# Redesigning an antibody Fv against the UvrC GIY-YIG domain

The target was the GIY-YIG domain of UvrABC system protein C from Desulfatibacillum aliphaticivorans.

Target sequence (residues named without a prefix): NGPGVYLMKDESGEIIYVGKARSLKKRVSSYFLEKPNRDLKTGILVKKIASFDAILVTTEKEALILEANLIRKHKPRYNI

Starting Fv (heavy chain HC and light chain LC, each numbered sequentially): VH: QVQLQESGPGLVKPSQTLSLTCSFSGFSSSYGIVMAGWIRQPSGKGLEWLAYITLDDVKYYNPSLKSRLTISKDTSKNQVSLKITSVTAADTAVYFCARLRPYIFDYWGQGTLVTVSS VL: DIQMTQSTSSLSASVGDRVTITCRASQRISDYVAWYQQKPGKAVKLLIYYADNLRSGVPSRFSGSGSGTDYTLTISSLQQEDFATYFCQQGYRLPYTFGQGTKLEIK

Predicted structure:
């Protein structure tokens, strides 16, 4: 799968994290890996994920721009 | 409303291949279900995880059955399938499909009974 | 494999009782524990995720606690609809494993 932006949602459907990826399917799947000994922030995020949405784009540059815009718009709890 | 529904043969003869299909609907995401897998429950016994498949088609199997299991998906049909080869009476169980969110199963189907008998 | 042991296979209780069901892991599992409710002919329901988080839509009389290897599910005031079988599950390492179940019956 191609580059894009993913939006992680909690139980209520609130967007709690926005990220970008060169390969959306691979990146989103990585949150489900069996090694939960991640850094503290990622470990907390993983416990809150209930669902996600994704937006495919054509280039990695487009993914970067879209990510920035969605972070600004939604101000997700787990983005800096 | 999120729903998962198992479909299976009901009865399978020993040594044959058991094929199961899970259909899912009601997910609001354009990618549908993030990951899905299969769990079974023999009569009067506990639950046993069998397999799950990732969005990028990486497959994970319970080692106790790994050589006999094949999981696959068809994203265009919102389906996940499981095959178990060379079945015996020990494979008689209710088979559930379930959505995996990180490390737990939050939506389950009602299950489908498969009986292995001659 | 990580074994999940529910020491009680069957438990009798009355409506209004406080009920505690325990689950022990064969090694530390860092709170990667879920609790499920199973009724005959119905889809299994997730109640508690990551040891102590109540799933949306589950009544507040359900709660989870524990750490390390020892985890509990508590029903603070048992209702008629709570008579079911309850399973714990570890999500720390593959293969994911479940406790044997505790059947909660009307006394």

Every structure and binding effect described here was computed rather than measured.

1. HC S29K/HC Y103F/LC Y50Q was predicted to diminish binding sharply relative to the starting design. HC Y103 had hydrogen-bonded to the backbone of Y31 and L33, LC Y50 had rested against K47, and HC S29 had grazed F52. The mutant could not be placed reliably. Phenylalanine lacks tyrosine's hydrogen-bonding hydroxyl, a plausible cost, although either accompanying change could have been responsible.

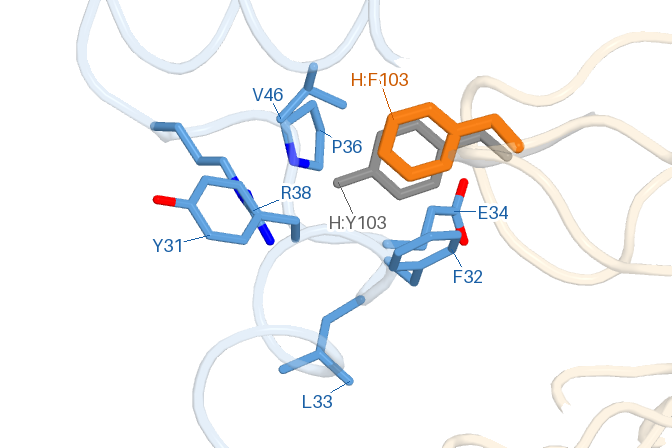
HC Y103F is shown near Y31, F32 and L33, with the old side chain gray, the new one orange and target residues blue. Throughout, dashed lines are the polar contacts of just the one model drawn; a bond that most other predictions lack is treated as absent in the text.

2. HC M35I/LC Y32W/LC L94Y left predicted binding essentially unchanged and was not kept. HC I35 still met F32, and LC Y94 still met E34. The larger ring of LC W32 retained K47 and exchanged P36 for R38 and V46, while contacts elsewhere were both gained and lost.

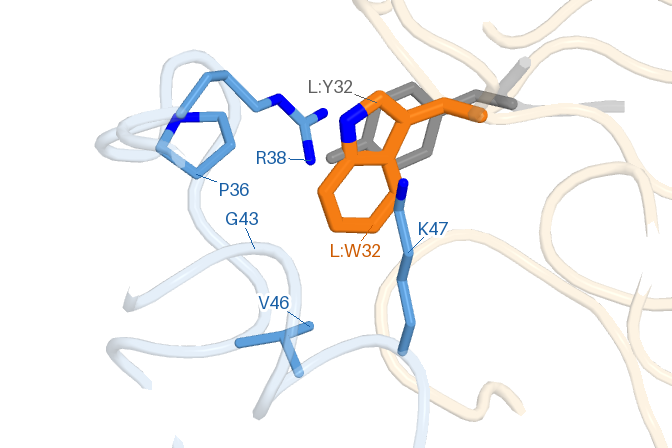
LC Y32W is shown with P36, R38, V46 and K47.

3. HC P102I/HC Y103M/LC Y49N was predicted to diminish binding greatly. No dependable complex emerged. HC P102 and HC Y103 had both covered F32 and V46, whereas LC Y49 had been peripheral. Losing a rigid proline and an aromatic ring together may have unsettled CDR-H3.

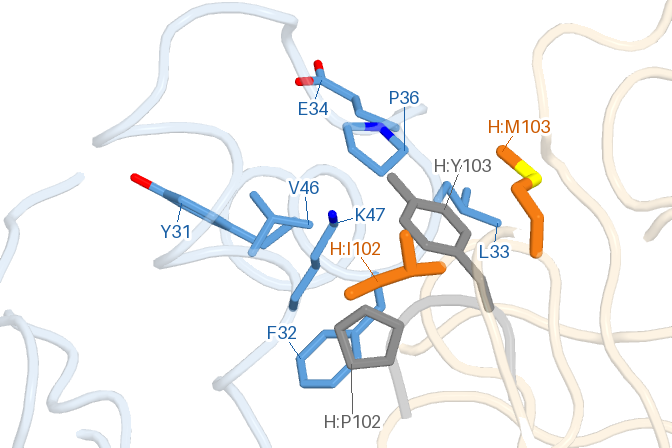
HC P102I/HC Y103M is shown with F32, L33 and V46.

4. For HC V34G/LC L94N, the prediction was diminished binding. LC N94 replaced leucine's packing against E34 with hydrogen bonds, and HC position 34 had no steady target contact before or after. The contacts did not explain the loss, though glycine may have loosened CDR-H1.

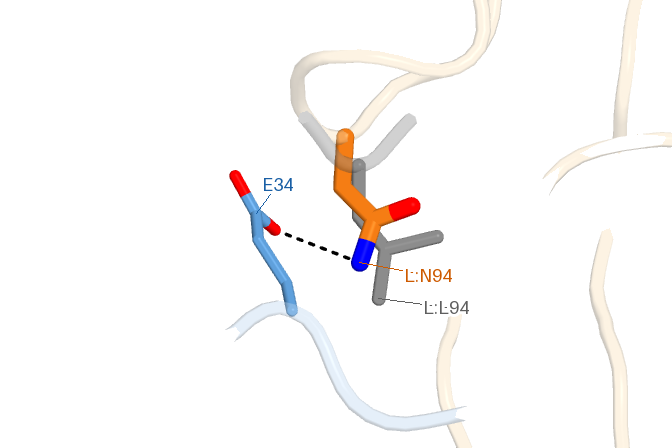
LC L94N is shown beside E34.

5. HC Y103R/LC L94N was predicted to boost binding slightly and became the best design so far. HC R103 gave up tyrosine's contacts with Y31, F32 and V46 but hydrogen-bonded to the backbone of L33 and E34. LC N94 again bonded to E34. Polar partners plausibly suited this acidic loop, and the result cast suspicion on the glycine in mutant 4.

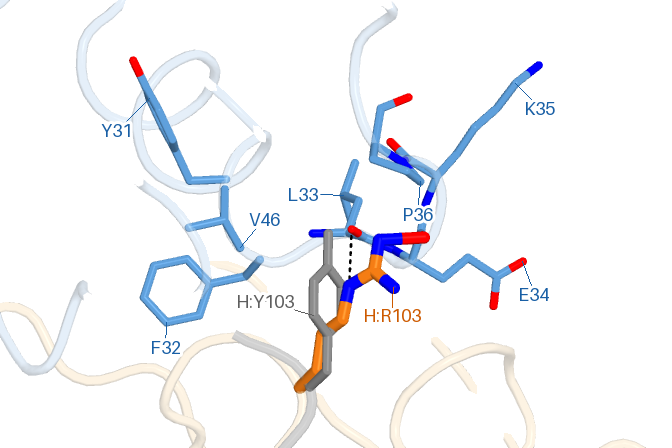
HC Y103R is shown with F32, L33 and E34.

6. LC Y49N/LC S56R was predicted to diminish binding severely. Both original residues had lain against E11, with LC S56 also bonding to it through its backbone. The mutant had no trustworthy pose, suggesting that close fit here mattered more than adding a complementary charge.

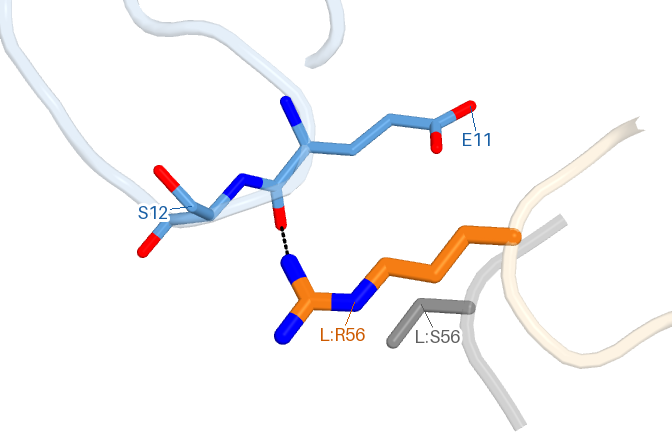
LC S56R is shown with E11 and S12.

7. HC Y31L/HC T54L/LC R93T was predicted to boost binding, and all three changes were carried forward. HC L54 kept the contact with S29 and reached F32, a natural partner for leucine. LC T93 hydrogen-bonded to E34, which arginine had only brushed. HC L31 lost tyrosine's packing against A54 and L56 and merely skimmed S51 and F52. No single change could be credited.

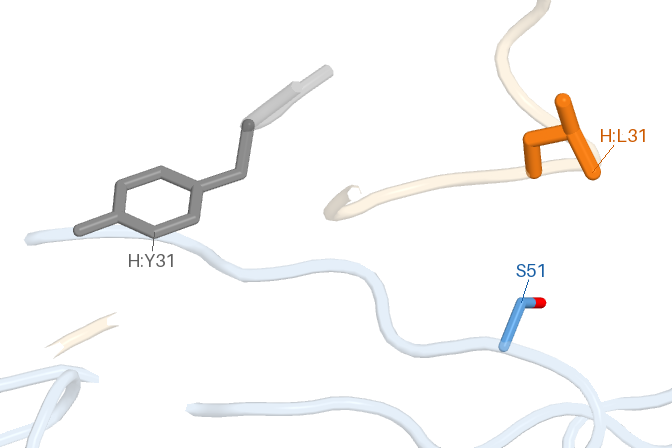
HC Y31L is shown near S51, with the old binder overlaid on the new pose.

8. With LC Y49H/LC S56H, predicted binding diminished. LC H49 made only glancing contact with E11, where tyrosine had packed, and LC H56 stayed against E11 but lost the backbone hydrogen bond. As in mutant 6, the original pair appeared to fit this glutamate better.

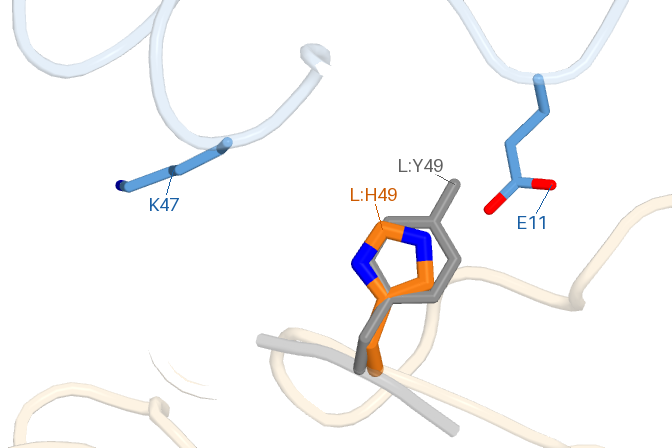
LC Y49H is shown with E11 and K47.

9. HC M35G/HC R103Y made little difference to predicted binding and was set aside. Glycine removed methionine's contact with F32, while the restored HC Y103 met F32, P36 and V46 and bonded to the Y31 backbone. The pose shifted, with new CDR-H1 hydrogen bonds to F52 and D53 perhaps offsetting the lost bond between HC L55 and S29.

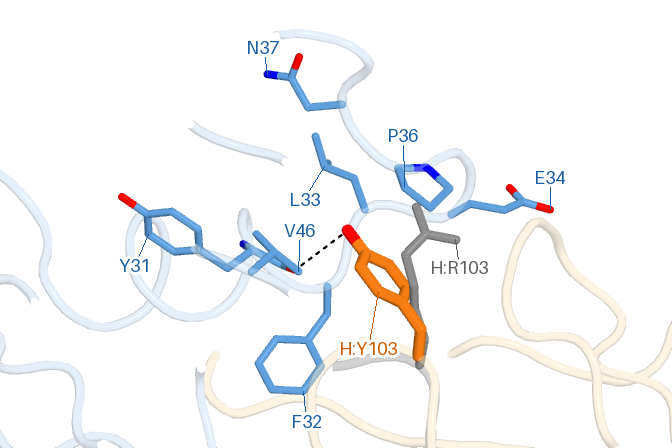
HC R103Y is shown with Y31, F32, P36 and V46.

10. HC L54H/HC L55V/LC R55Y was predicted to diminish binding greatly. The leucines had covered K25, V28, S29 and F32 along a target helix, while LC R55 had lightly touched E11. Polar histidine and shorter, branched valine may have fitted that helix poorly, but the mutant's placement was too uncertain to tell.

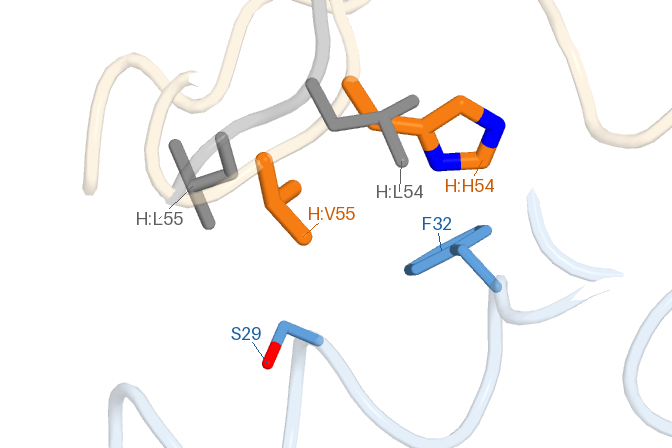
HC L54H/HC L55V is shown near S29 and F32, with the old binder overlaid on the new pose.

11. For HC M35V/HC R101H, predicted binding diminished steeply, and no reliable pose was found. HC R101 had formed a salt bridge with E11 and a hydrogen bond to the I49 backbone. Histidine is shorter and mostly uncharged, making it the likelier cause, especially as other replacements of HC M35, beside F32, had been tolerated.

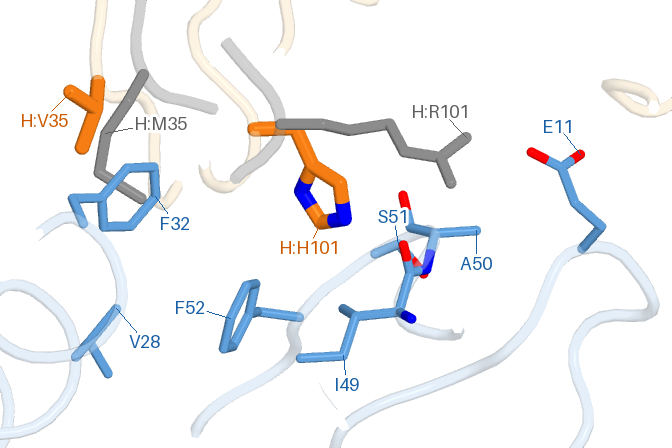
HC M35V/HC R101H is shown with E11, F32, I49 and A50.

12. HC R103Y/LC T93S was predicted to leave binding about level and was not adopted. Tyrosine regained backbone bonds to Y31 and L33 and packing against F32, but LC S93 lost threonine's hydrogen bond to E34, and LC N94 lost its backbone bond there. These effects may have cancelled.

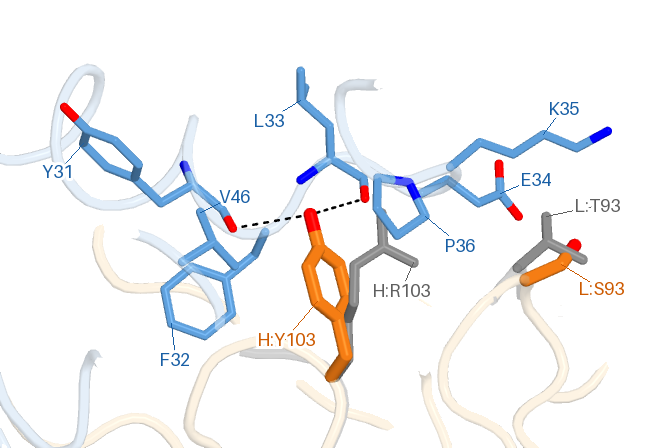
HC R103Y/LC T93S is shown with Y31, F32, L33 and E34.

13. HC Y60F/LC S30D/LC N53T was predicted to diminish binding. HC F60 preserved the contact with L33, but LC D30 and LC T53 lost faint contacts with K47 and K48, so the added negative charge found no steady lysine partner. Light-chain hydrogen bonds to E11 and E34 also disappeared, as did the packing of LC Y32 against K47.

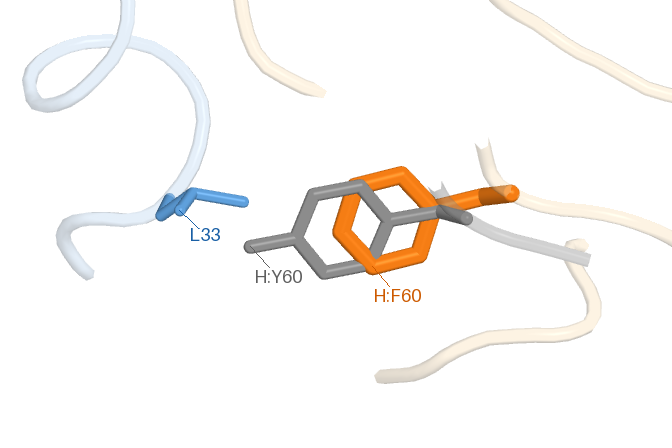
HC Y60F is shown beside L33.

14. With HC M35G/HC Y60F/LC V33L, predicted binding held steady, and the best design so far stood. HC G35 scarcely reached F32, HC F60 still met L33, and LC position 33 remained off the interface. New bonds to F52 and D53 accompanied lost ones to E11 and E34. HC Y60F alone thus seemed unlikely to explain mutant 13.

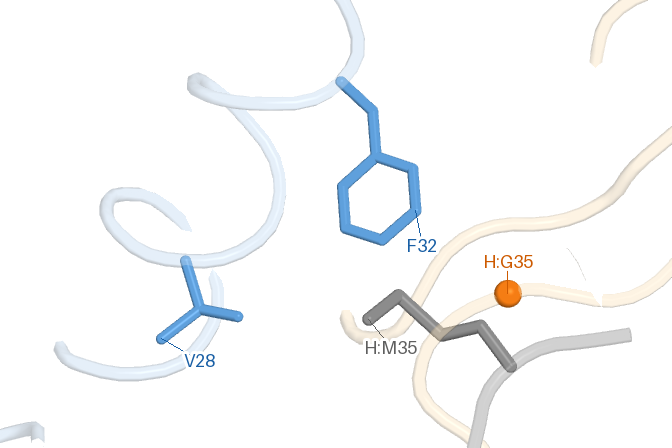
HC M35G is shown with V28 and F32.

15. HC S30T/HC M35A was predicted to boost binding and became the best design so far. Whereas HC S30 had only grazed K9, HC T30 hydrogen-bonded to D53 and the A54 backbone. HC A35 maintained contact with F32, now joined by HC V34. Branched threonine and compact alanine may have helped CDR-H1 settle against the target strand, although their contributions were not separated.

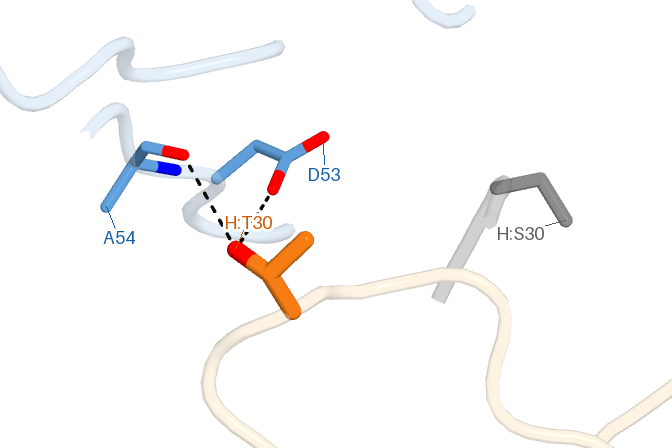
HC S30T is shown near D53 and A54, with the old binder overlaid on the new pose.

16. HC Y52M/HC D56Y/HC Y60I was predicted to diminish binding sharply. HC D56 had hydrogen-bonded to S29 beside K25 and K26, a favorable setting for a small acidic residue. In the shifted pose, HC Y56 lay at A54 instead, and HC T30 lost a bond to D53. Packing by HC M52 against F32 and L33, and by HC I60 against L33, apparently did not compensate.

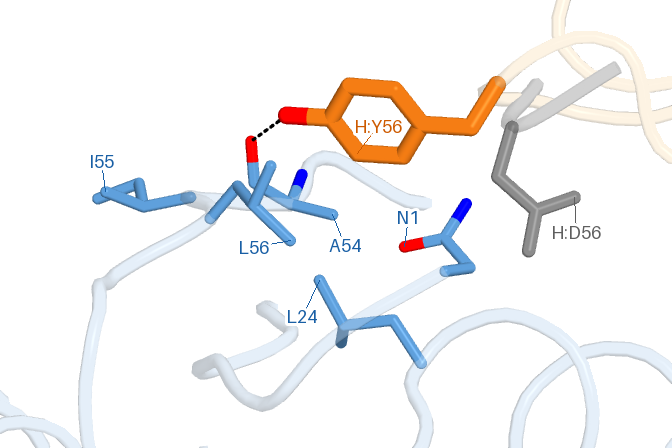
HC D56Y is shown near L24, A54 and L56, with the old binder overlaid on the new pose.

17. HC L31Y/HC V34G/HC L54T diminished predicted binding. HC Y31 left F52 and reached L24, K25 and V28, while HC T54 bonded to S29. However, HC G34 and HC T54 both gave up packing against F32. Reduced cover of that ring, or a more flexible loop as proposed for mutant 4, could account for the loss.

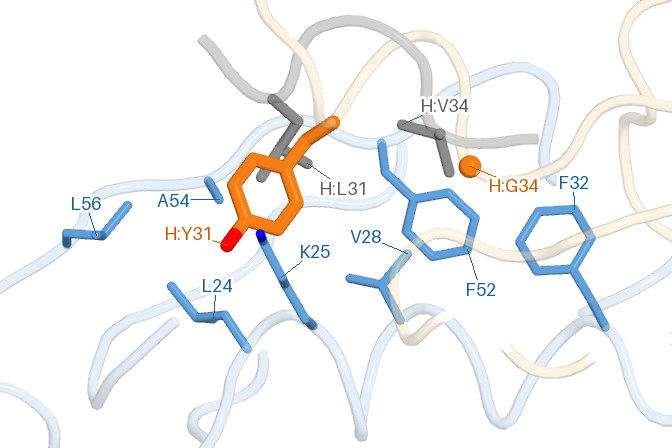
HC L31Y/HC V34G is shown with L24, K25, V28 and F32.

18. HC V34W/LC T93Y was predicted to diminish binding. Tryptophan kept the F32 contact and added S51 and F52, but LC Y93 lost threonine's hydrogen bond to E34, and HC R103 no longer packed there. The bulkier side chains may have bought surface contact at the expense of fit around E34.

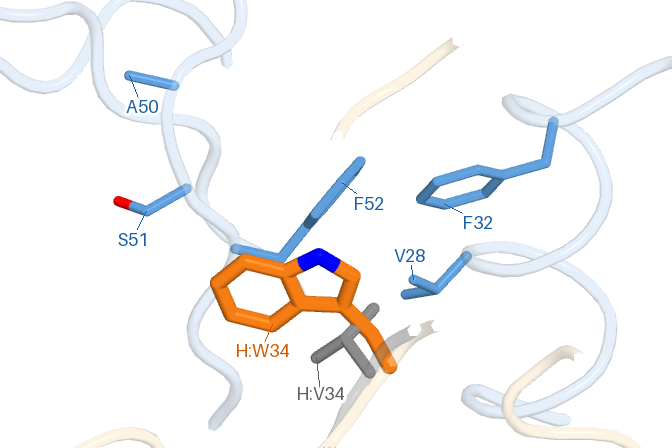
HC V34W is shown with F32, S51 and F52.

19. For HC V34P/HC F105Y/LC V33L, the prediction was slightly diminished binding. Proline lost valine's contact with F32, and HC T30 lost a bond to D53, possibly because proline reshaped the loop. The other two positions had no steady target contact before or after.

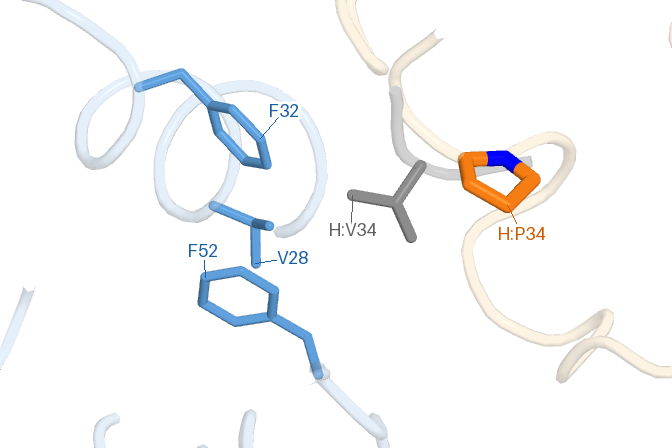
HC V34P is shown with V28, F32 and F52.

Mutant 15 was the best design overall. Its accumulated changes, HC S30T/HC Y31L/HC M35A/HC T54L/HC Y103R/LC R93T/LC L94N, were predicted to boost binding greatly over the start, and its interface was modelled with confidence.

Final sequence: VH: QVQLQESGPGLVKPSQTLSLTCSFSGFSSTLGIVAAGWIRQPSGKGLEWLAYILLDDVKYYNPSLKSRLTISKDTSKNQVSLKITSVTAADTAVYFCARLRPRIFDYWGQGTLVTVSS VL: DIQMTQSTSSLSASVGDRVTITCRASQRISDYVAWYQQKPGKAVKLLIYYADNLRSGVPSRFSGSGSGTDYTLTISSLQQEDFATYFCQQGYTNPYTFGQGTKLEIK

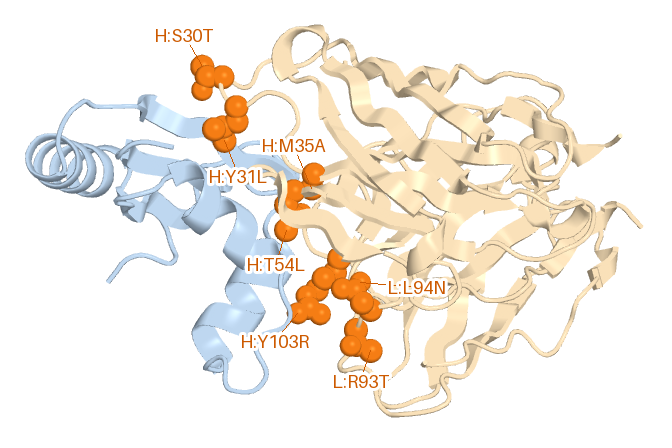
The final complex is shown with the target pale blue, the binder pale orange and side chains that differ from the start as orange spheres.

The predictions favored a binder that surrounded F32 with small or medium nonpolar side chains: HC V34, HC A35, HC L54, HC L100 and HC P102. Along the adjoining helix, they favored nonpolar HC L55 against V28 and acidic HC D56 beside K25, K26 and S29. The strand from F52 to A54 was matched by hydrogen-bonding HC T30 and aliphatic HC L31.

Around this core, E34 was served by small polar LC T93 and LC N94, with either arginine or tyrosine acceptable at nearby HC position 103. E11 was held by the positive charges of HC R101 and LC R55, together with LC Y49 and LC S56, while aromatic LC Y32 and LC Y50 lay against K47.

The predictions disfavored replacing the partners of E11, disturbing the leucines and aspartate of CDR-H2, and placing glycine, tryptophan or, more mildly, proline at HC position 34. Mutants with phenylalanine or methionine at HC position 103 also fared poorly. Because every mutant combined changes, these preferences for individual positions remained inferences.